# Reshaping a minibinder against a DUF1844 protein

An isoleucine near the start of the target chain offers a greasy foothold among charged and polar neighbors, within reach of both helices of a 63-residue minibinder. The target is a DUF1844 domain-containing protein from the FCB group of bacteria. Every structure and effect described here is computed, and none rests on a binding measurement.

Target sequence: MPNEEKNTILLTQLVLMFQTAALQHMGKLKNPFTDQIERDLSQAQISIDMLEMLHSKMKGNLSPDEERIYSEVLRDLRLNYVDEATKAPPAPPESAPPGPLVPPGGTESAERK

Starting binder: SEAQKRRRLRRARRIHRRVVALANKILARTPPGETEKIAAAQNLIRRANARLEAIKRFLEENP

Folding the sequences together gives this model.
Amino acid sequence: MPNEEKNTILLTQLVLMFQTAALQHMGKLKNPFTDQIERDLSQAQISIDMLEMLHSKMKGNLSPDEERIYSEVLRDLRLNYVDEATKAPPAPPESAPPGPLVPPGGTESAERK
Amino acid sequence: SEAQKRRRLRRARRIHRRVVALANKILARTPPGETEKIAAAQNLIRRANARLEAIKRFLEENP
Repeated sequence: MPNEEKNTILLTQLVLMFQTAALQHMGKLKNPFTDQIERDLSQAQISIDMLEMLHSKMKGNLSPDEERIYSEVLRDLRLNYVDEATKAPPAPPESAPPGPLVPPGGTESAERK
Repeated sequence: SEAQKRRRLRRARRIHRRVVALANKILARTPPGETEKIAAAQNLIRRANARLEAIKRFLEENP
């Protein structure tokens, strides 16, 4: 097929996009639009579930290189998710004093955690 | 644990090195007139390299 290699690039990019979204929702990457770390494990799980669903539907249609990258990404995300799911969730600021809602405009790429 | 984090970051490093290697392999056999495929591969390399640099920085600061 004349576009098989382009599809490999696109698939790899899509897998990395889901990885990035999941890591952002695990609090391991900063959200580039808000410049903040946002933790939402339900959304991280949805991203992982979508990757797993697509992996299953593509069974038998991935090249060895595509399969290697895809499965390594899924394994990495599962390990990161278990690590985050076993931590105590941050307490909601239900009684936080009223203060200026100042997003930290100087919060650049935070250390991944 | 910190040791587990370093192991996961080394795994992420391997993943992104594979992505760069795959994209470069495709570029090496892509005719120059296929500008959309070239741009897609270059963008993929840029994104993977950004992750590799962040991983490298963390591993150097937390040996």

The binder's first helix runs from target Asp83, past Glu72, to Glu5, while its second helix returns alongside that isoleucine, Ile9. Each design adds mutations to the working design, the best one so far, and is compared with it.

1. Is V19W + R29N predicted to be beneficial, detrimental or neutral? Strongly detrimental. Binder Val19 nestles among target Thr12, Leu16 and Ile69, while binder Arg29, farther along the first helix, forms a salt bridge with target Glu5. The variant has no reliable placement on the target. Tryptophan may overfill the valine's space, and asparagine cannot supply the charge, but their effects cannot be separated.

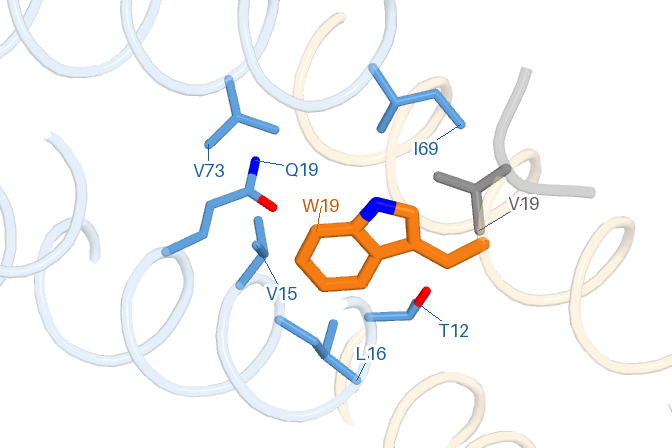
V19W beside target Thr12, Leu16 and Ile69, with the old side chain gray, the new one orange and target residues blue. These views use one predicted model apiece and draw its polar contacts as dashes; the description keeps to bonds found in a majority of the models.

2. Is predicted binding preserved with R11K + I26R? No, it is greatly reduced, and the binder's position becomes uncertain. Beforehand, binder Arg11 pairs with target Asp76, and binder Ile26 rests against target Glu5, Thr8 and Ile9. Lysine keeps the charge at position 11, so the likelier problem is a long, charged arginine replacing the compact, nonpolar isoleucine.

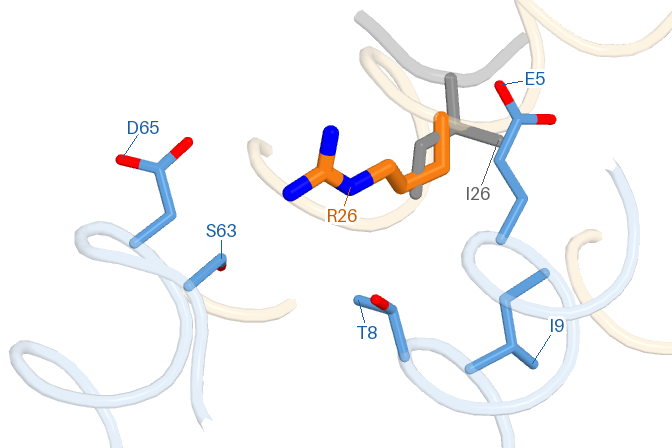
I26R near target Glu5, Thr8 and Ile9.

3. How does A40L compare with the working design in predicted affinity? It comes out ahead. On the binder's second helix, Ala40 only grazes target Ile9 and Gln13. Leucine reaches target Lys6 and Leu10, plausibly covering nonpolar surface that alanine leaves open. Binder Ile15 also gains contact with target Asp76. A40L is carried forward.

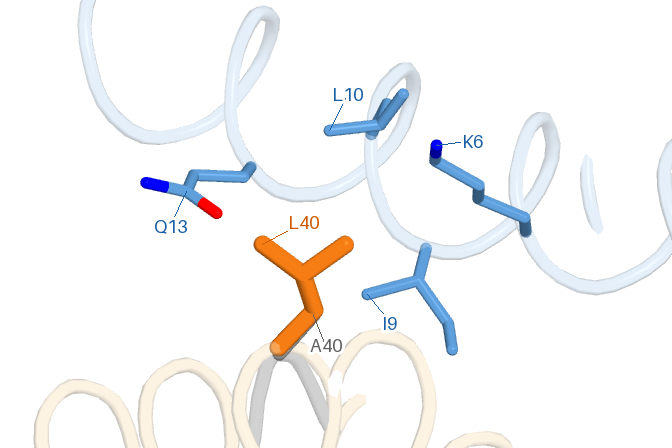
A40L among target Lys6, Ile9, Leu10 and Gln13.

4. What is the computed effect of E34K + K37G + L44K on binding? Sharply negative. Binder Glu34, in the loop, merely brushes target Pro2, but binder Lys37 forms a salt bridge with target Glu5, and binder Leu44 lies against target Ile9, Thr12 and Gln13. No dependable complex emerges for the variant. Burying a charge at position 44 could be costly, as could putting flexible glycine in a helix.

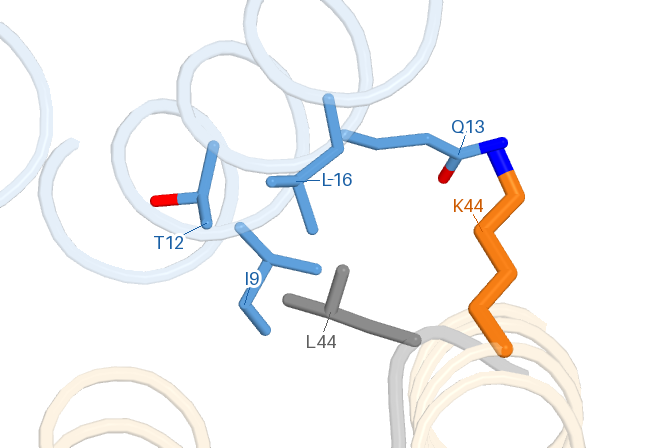
L44K, overlaid on the earlier design's pose, with target Ile9, Thr12, Gln13 and Leu16.

5. Is the binder with R11K expected to be weaker or stronger? Neither, so the working design stays. Binder Arg11 touches target Leu79 and pairs with target Asp76, whereas lysine hardly reaches either. That salt bridge may be worth little because the target's positive Arg75 is close by. New contacts, including binder Phe58 against target Lys28 and Leu29, may also compensate.

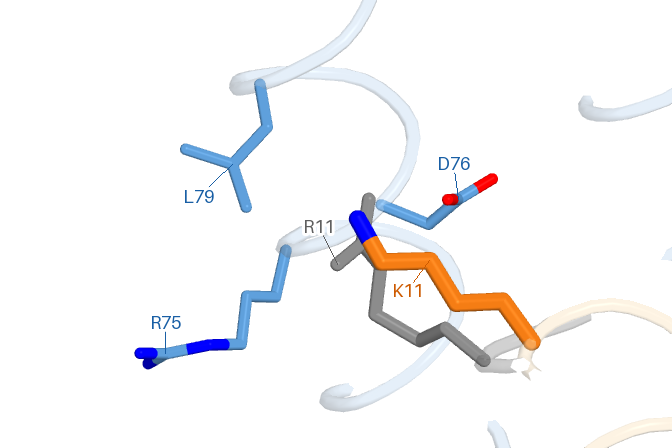
R11K beside target Arg75, Asp76 and Leu79.

6. Which describes the prediction for L22Y: beneficial, detrimental or neutral? Detrimental, by a wide margin. Binder Leu22 sits between target Thr8, Asp65 and Ile69, spanning two target helices. With tyrosine there, the binder cannot be placed with confidence. Because this mutation stands alone, it suggests that the space suits leucine and has little room for a rigid ring with a polar tip.

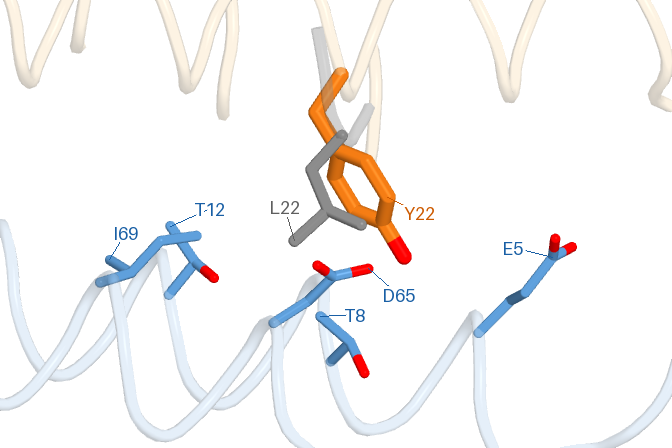
L22Y among target Thr8, Asp65 and Ile69.

7. Does modelled binding hold up with R8Q + K37S + R51N? It holds and improves, and all three are carried forward. Binder Gln8 gives up arginine's salt bridge to target Asp83, keeps a hydrogen bond to target Asn80 and adds one to target Lys28, previously a like-charged neighbor. Binder Ser37 loses the bridge to target Glu5, while binder Asn51 retains a hydrogen bond to target Thr20. Relief of repulsion may help, as may new contacts from binder Ile55 and Phe58, but no single mutation can take the credit.

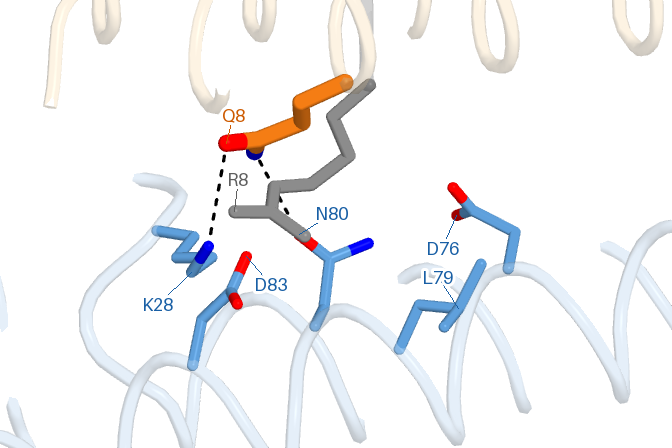
R8Q near target Lys28, Asn80 and Asp83.

8. Where does I15K + R18E + N51H stand against the working design in predicted affinity? It falls far short, with no trustworthy bound arrangement. Binder Ile15 had lain against target Glu72, Val73 and Asp76, binder Arg18 had paired with that glutamate, and binder Asn51 had hydrogen-bonded to target Thr20. Despite the nearby acids, lysine may be a poor substitute for isoleucine's nonpolar bulk.

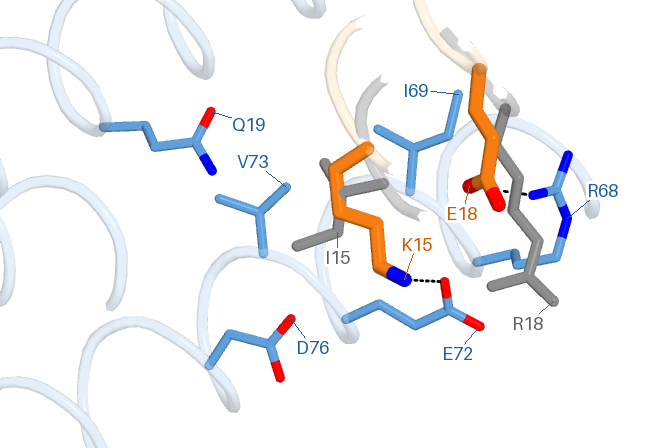
I15K and R18E with target Arg68, Glu72, Val73 and Asp76.

9. In brief, what is the predicted effect of R11V + R18Y + A48L? Very negative. Binder Val11 and Tyr18 still touch target Asp76 and Glu72, respectively, but both salt bridges vanish. Binder Leu48 reaches target Leu16 more fully than alanine does, while binder Gln8 loses its hydrogen bonds to target Lys28 and Asn80. The polar losses may outweigh the added packing, or the larger leucine may disturb the fit.

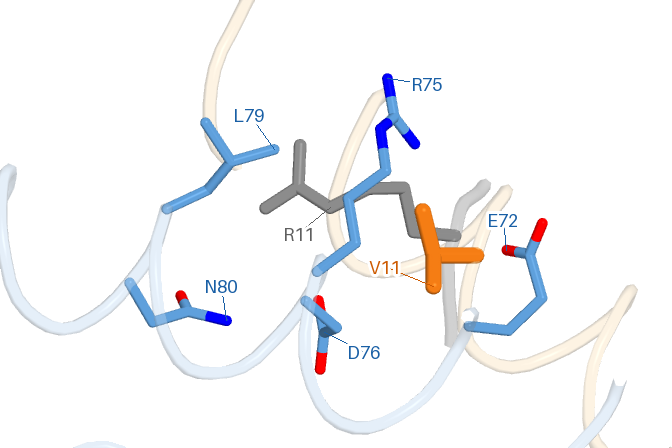
R11V near target Arg75, Asp76 and Leu79.

10. Weaker or stronger in the model: the binder with R18K + R29M? Much weaker. Binder Lys18 keeps the salt bridge to target Glu72, although it leaves target Arg68. Binder Met29 is uncharged and scarcely meets target Glu5, arginine's former partner. That lost pairing is a plausible cause, and binder Val19 also slips away from target Leu16.

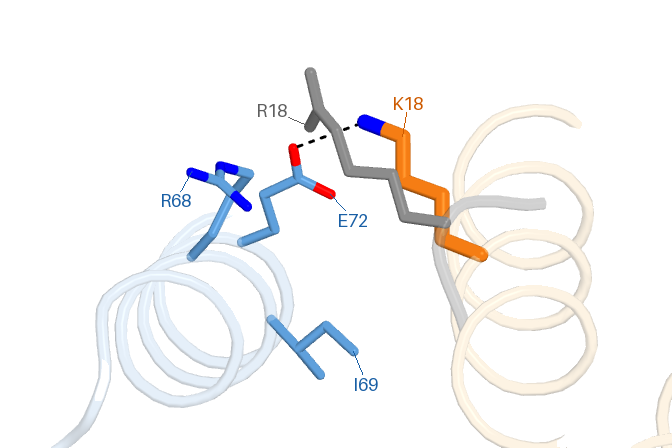
R18K beside target Arg68, Ile69 and Glu72.

11. Should we expect A54K + F58R to help, hurt or leave binding alone? It is predicted to hurt. Late in the binder's second helix, Phe58 leans on target loop residues Gly27, Lys28 and Ile37. Arginine instead hydrogen-bonds to the backbone of the first two. Binder Lys54 gains contact with target Leu29, but binder Ile55 loses target Leu23. The new polar bonds may not repay the lost nonpolar packing.

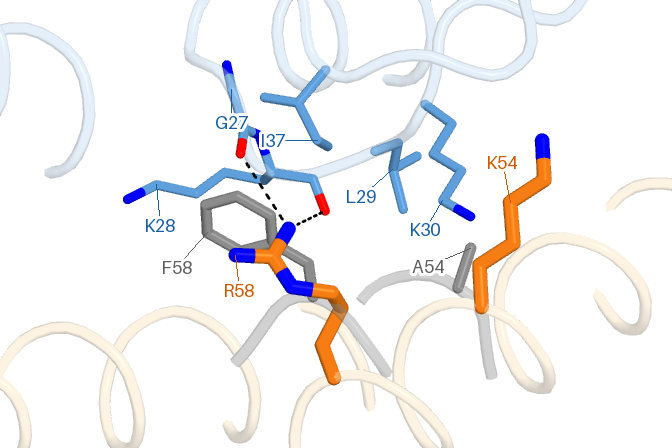
F58R and A54K with target Gly27, Lys28, Leu29 and Ile37.

12. Does E2K + Q8R + R29K preserve computed binding? No, it drops steeply. Binder position 2 has no steady target contact either way. Binder Arg8 regains the bridge to target Asp83 but forfeits glutamine's hydrogen bonds, while binder Lys29 still pairs with target Glu5. The missing bonds, along with lost packing against target Leu16, Leu23 and Leu79, may contribute.

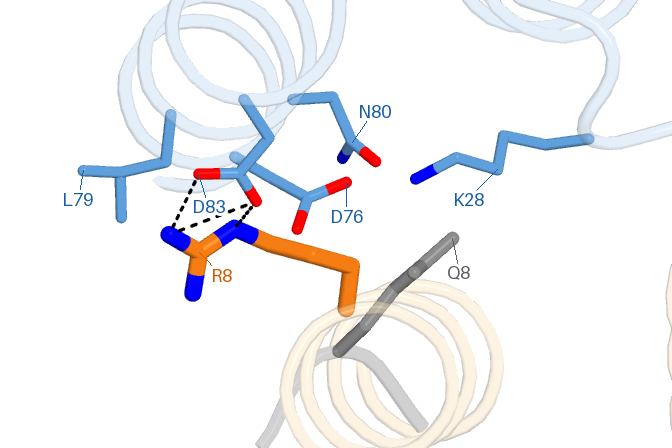
Q8R near target Lys28, Leu79, Asn80 and Asp83.

13. How does the modelled affinity of Q8T + R29K + A54L compare with the working design's? It is far lower. Binder Thr8 keeps the hydrogen bond to target Asn80 but loses the one to target Lys28. Binder Lys29 retains its salt bridge, and binder Leu54 adds contact with target Leu29 and Pro32. These modest changes do not explain so large a drop, though R29K is shared with design 12.

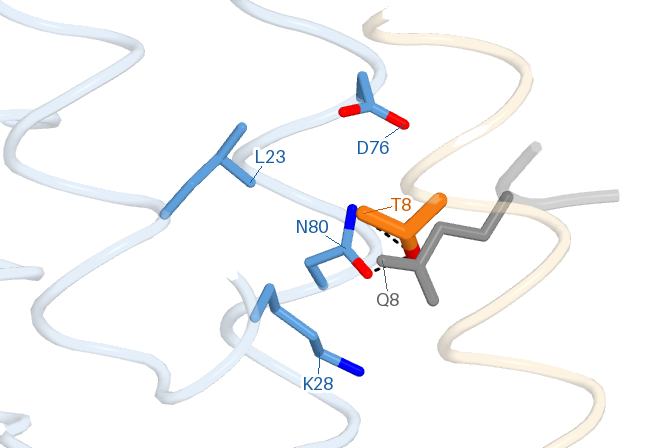
Q8T beside target Lys28 and Asn80.

14. What effect is I15N + A48R + F58Y predicted to have? A heavily negative one. Binder Asn15 only skims the surface around target Glu72 and Val73 that isoleucine covered. Binder Arg48 presses against target Leu16, and binder Tyr58 lacks phenylalanine's steady hold on the target loop. The whole binder shifts, perhaps because it loses packing on both helices while adding bulk at position 48.

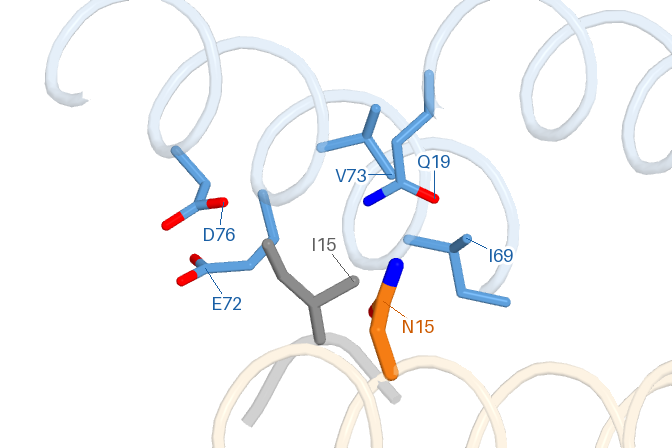
I15N among target Ile69, Glu72, Val73 and Asp76.

15. Is predicted binding weaker or stronger with L22R + K25Y? Far weaker, and the bound geometry is unresolved. Tyrosine cannot reproduce binder Lys25's salt bridge to target Asp65. Arginine at binder position 22 might seem a match for that acid, but it must also fit leucine's space beside target Thr8 and Ile69. As with L22Y, a larger, more polar side chain appears unwelcome.

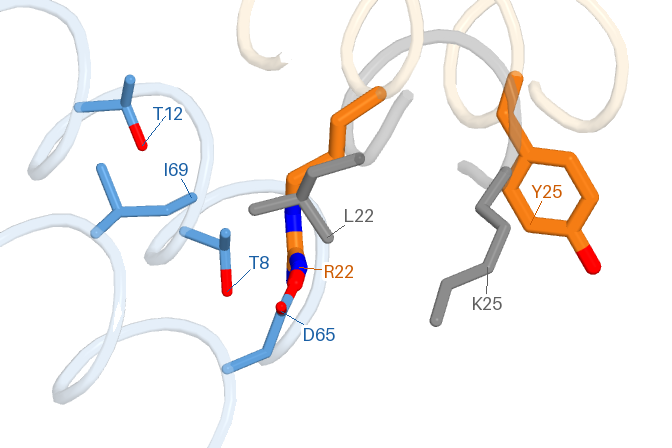
L22R and K25Y with target Thr8, Thr12, Asp65 and Ile69.

16. Beneficial, detrimental or neutral: what is the prediction for S37K + N51L? Beneficial, and both are carried forward. Binder Lys37 restores the salt bridge to target Glu5. Binder Leu51 trades a hydrogen bond to target Thr20 for light contact with a patch that includes target Leu16, Leu23 and Leu29. Binder Gln8 loses its hydrogen bond to target Asn80, but the restored charge pair, the nonpolar match or both may more than compensate.

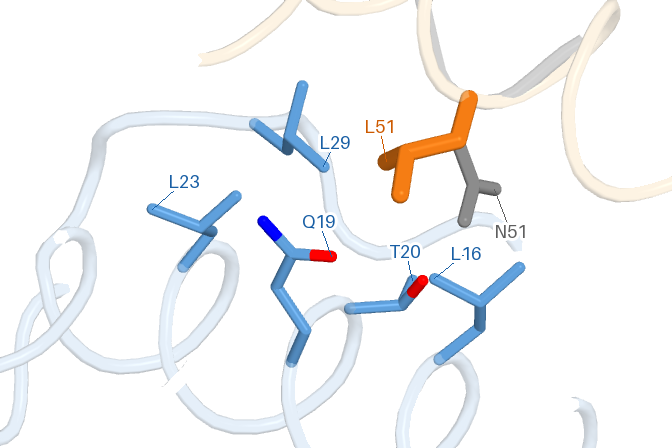
N51L among target Leu16, Gln19, Thr20, Leu23 and Leu29.

17. Is binding expected to survive R18E + L51Q? Yes, essentially unchanged, so the working design stays. Binder Glu18 loses the bridge to target Glu72 but still touches target Ile69 and Arg68, whose charge it now complements. Binder Gln51 replaces leucine's light contacts with hydrogen bonds to target Gln19 and Thr20. Gains and losses may simply balance.

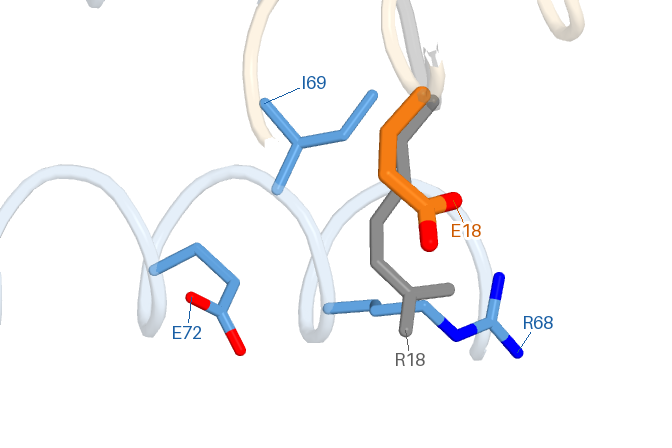
R18E beside target Arg68, Ile69 and Glu72.

18. How does R18V fare against the working design in computed affinity? It matches closely and is not carried forward. Binder Val18 keeps contact with target Ile69, shedding both the attraction to target Glu72 and the repulsion from target Arg68, which may roughly cancel. This tolerance suggests that the drops in designs 8, 9 and 10 owe more to mutations outside position 18.

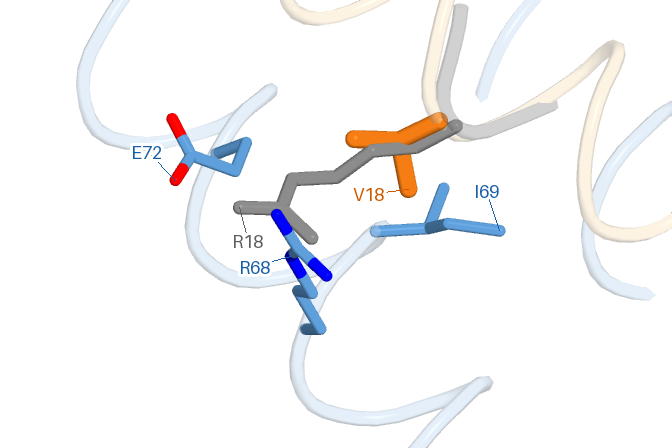
R18V beside target Arg68, Ile69 and Glu72.

The best overall is design 16, which carries R8Q + A40L + R51L relative to the start. It is predicted to bind far better than the starting binder, with a confidently modelled interface.

Final binder: SEAQKRRQLRRARRIHRRVVALANKILARTPPGETEKIALAQNLIRRANALLEAIKRFLEENP

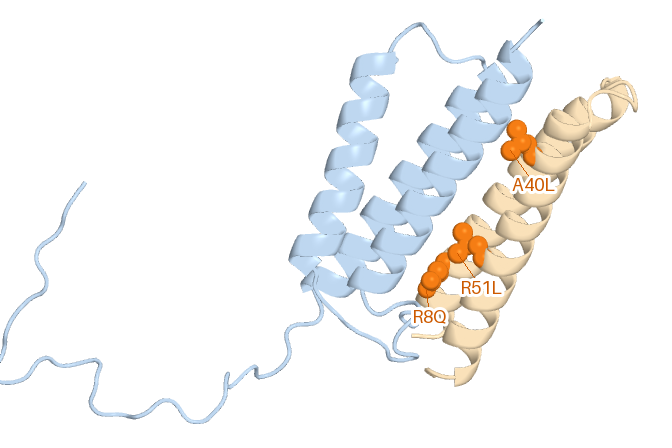
The final complex, with the target pale blue, the binder pale orange and side chains that differ from the start as orange spheres.

For this target, the predictions favor an aliphatic core. Binder Ile15, Val19, Leu22, Ile26, Leu40 and Leu44 cover the surface around target Ile9, Leu10, Leu16, Ile69 and Val73. Single mutations support leucine over tyrosine at position 22 and leucine over alanine at 40, while evidence for the others comes from combined changes. Binder Ile55 and Phe58 extend the nonpolar contact to target Leu23 and the loop that follows it.

Around that core, the favored binder offers positive side chains to the target's acids, with its Lys25 facing Asp65 and its Arg29 and Lys37 facing Glu5. Neutral glutamine at binder position 8 suits the neighborhood of target Lys28. There is more freedom elsewhere on the binder: position 11 accepts lysine, 18 accepts valine, and 51 appears to take either polar or nonpolar residues. The predictions argue against putting charges or large rings into the aliphatic core, and for caution in replacing binder Arg29 or Phe58, since every design that does so falls behind, though always alongside other mutations.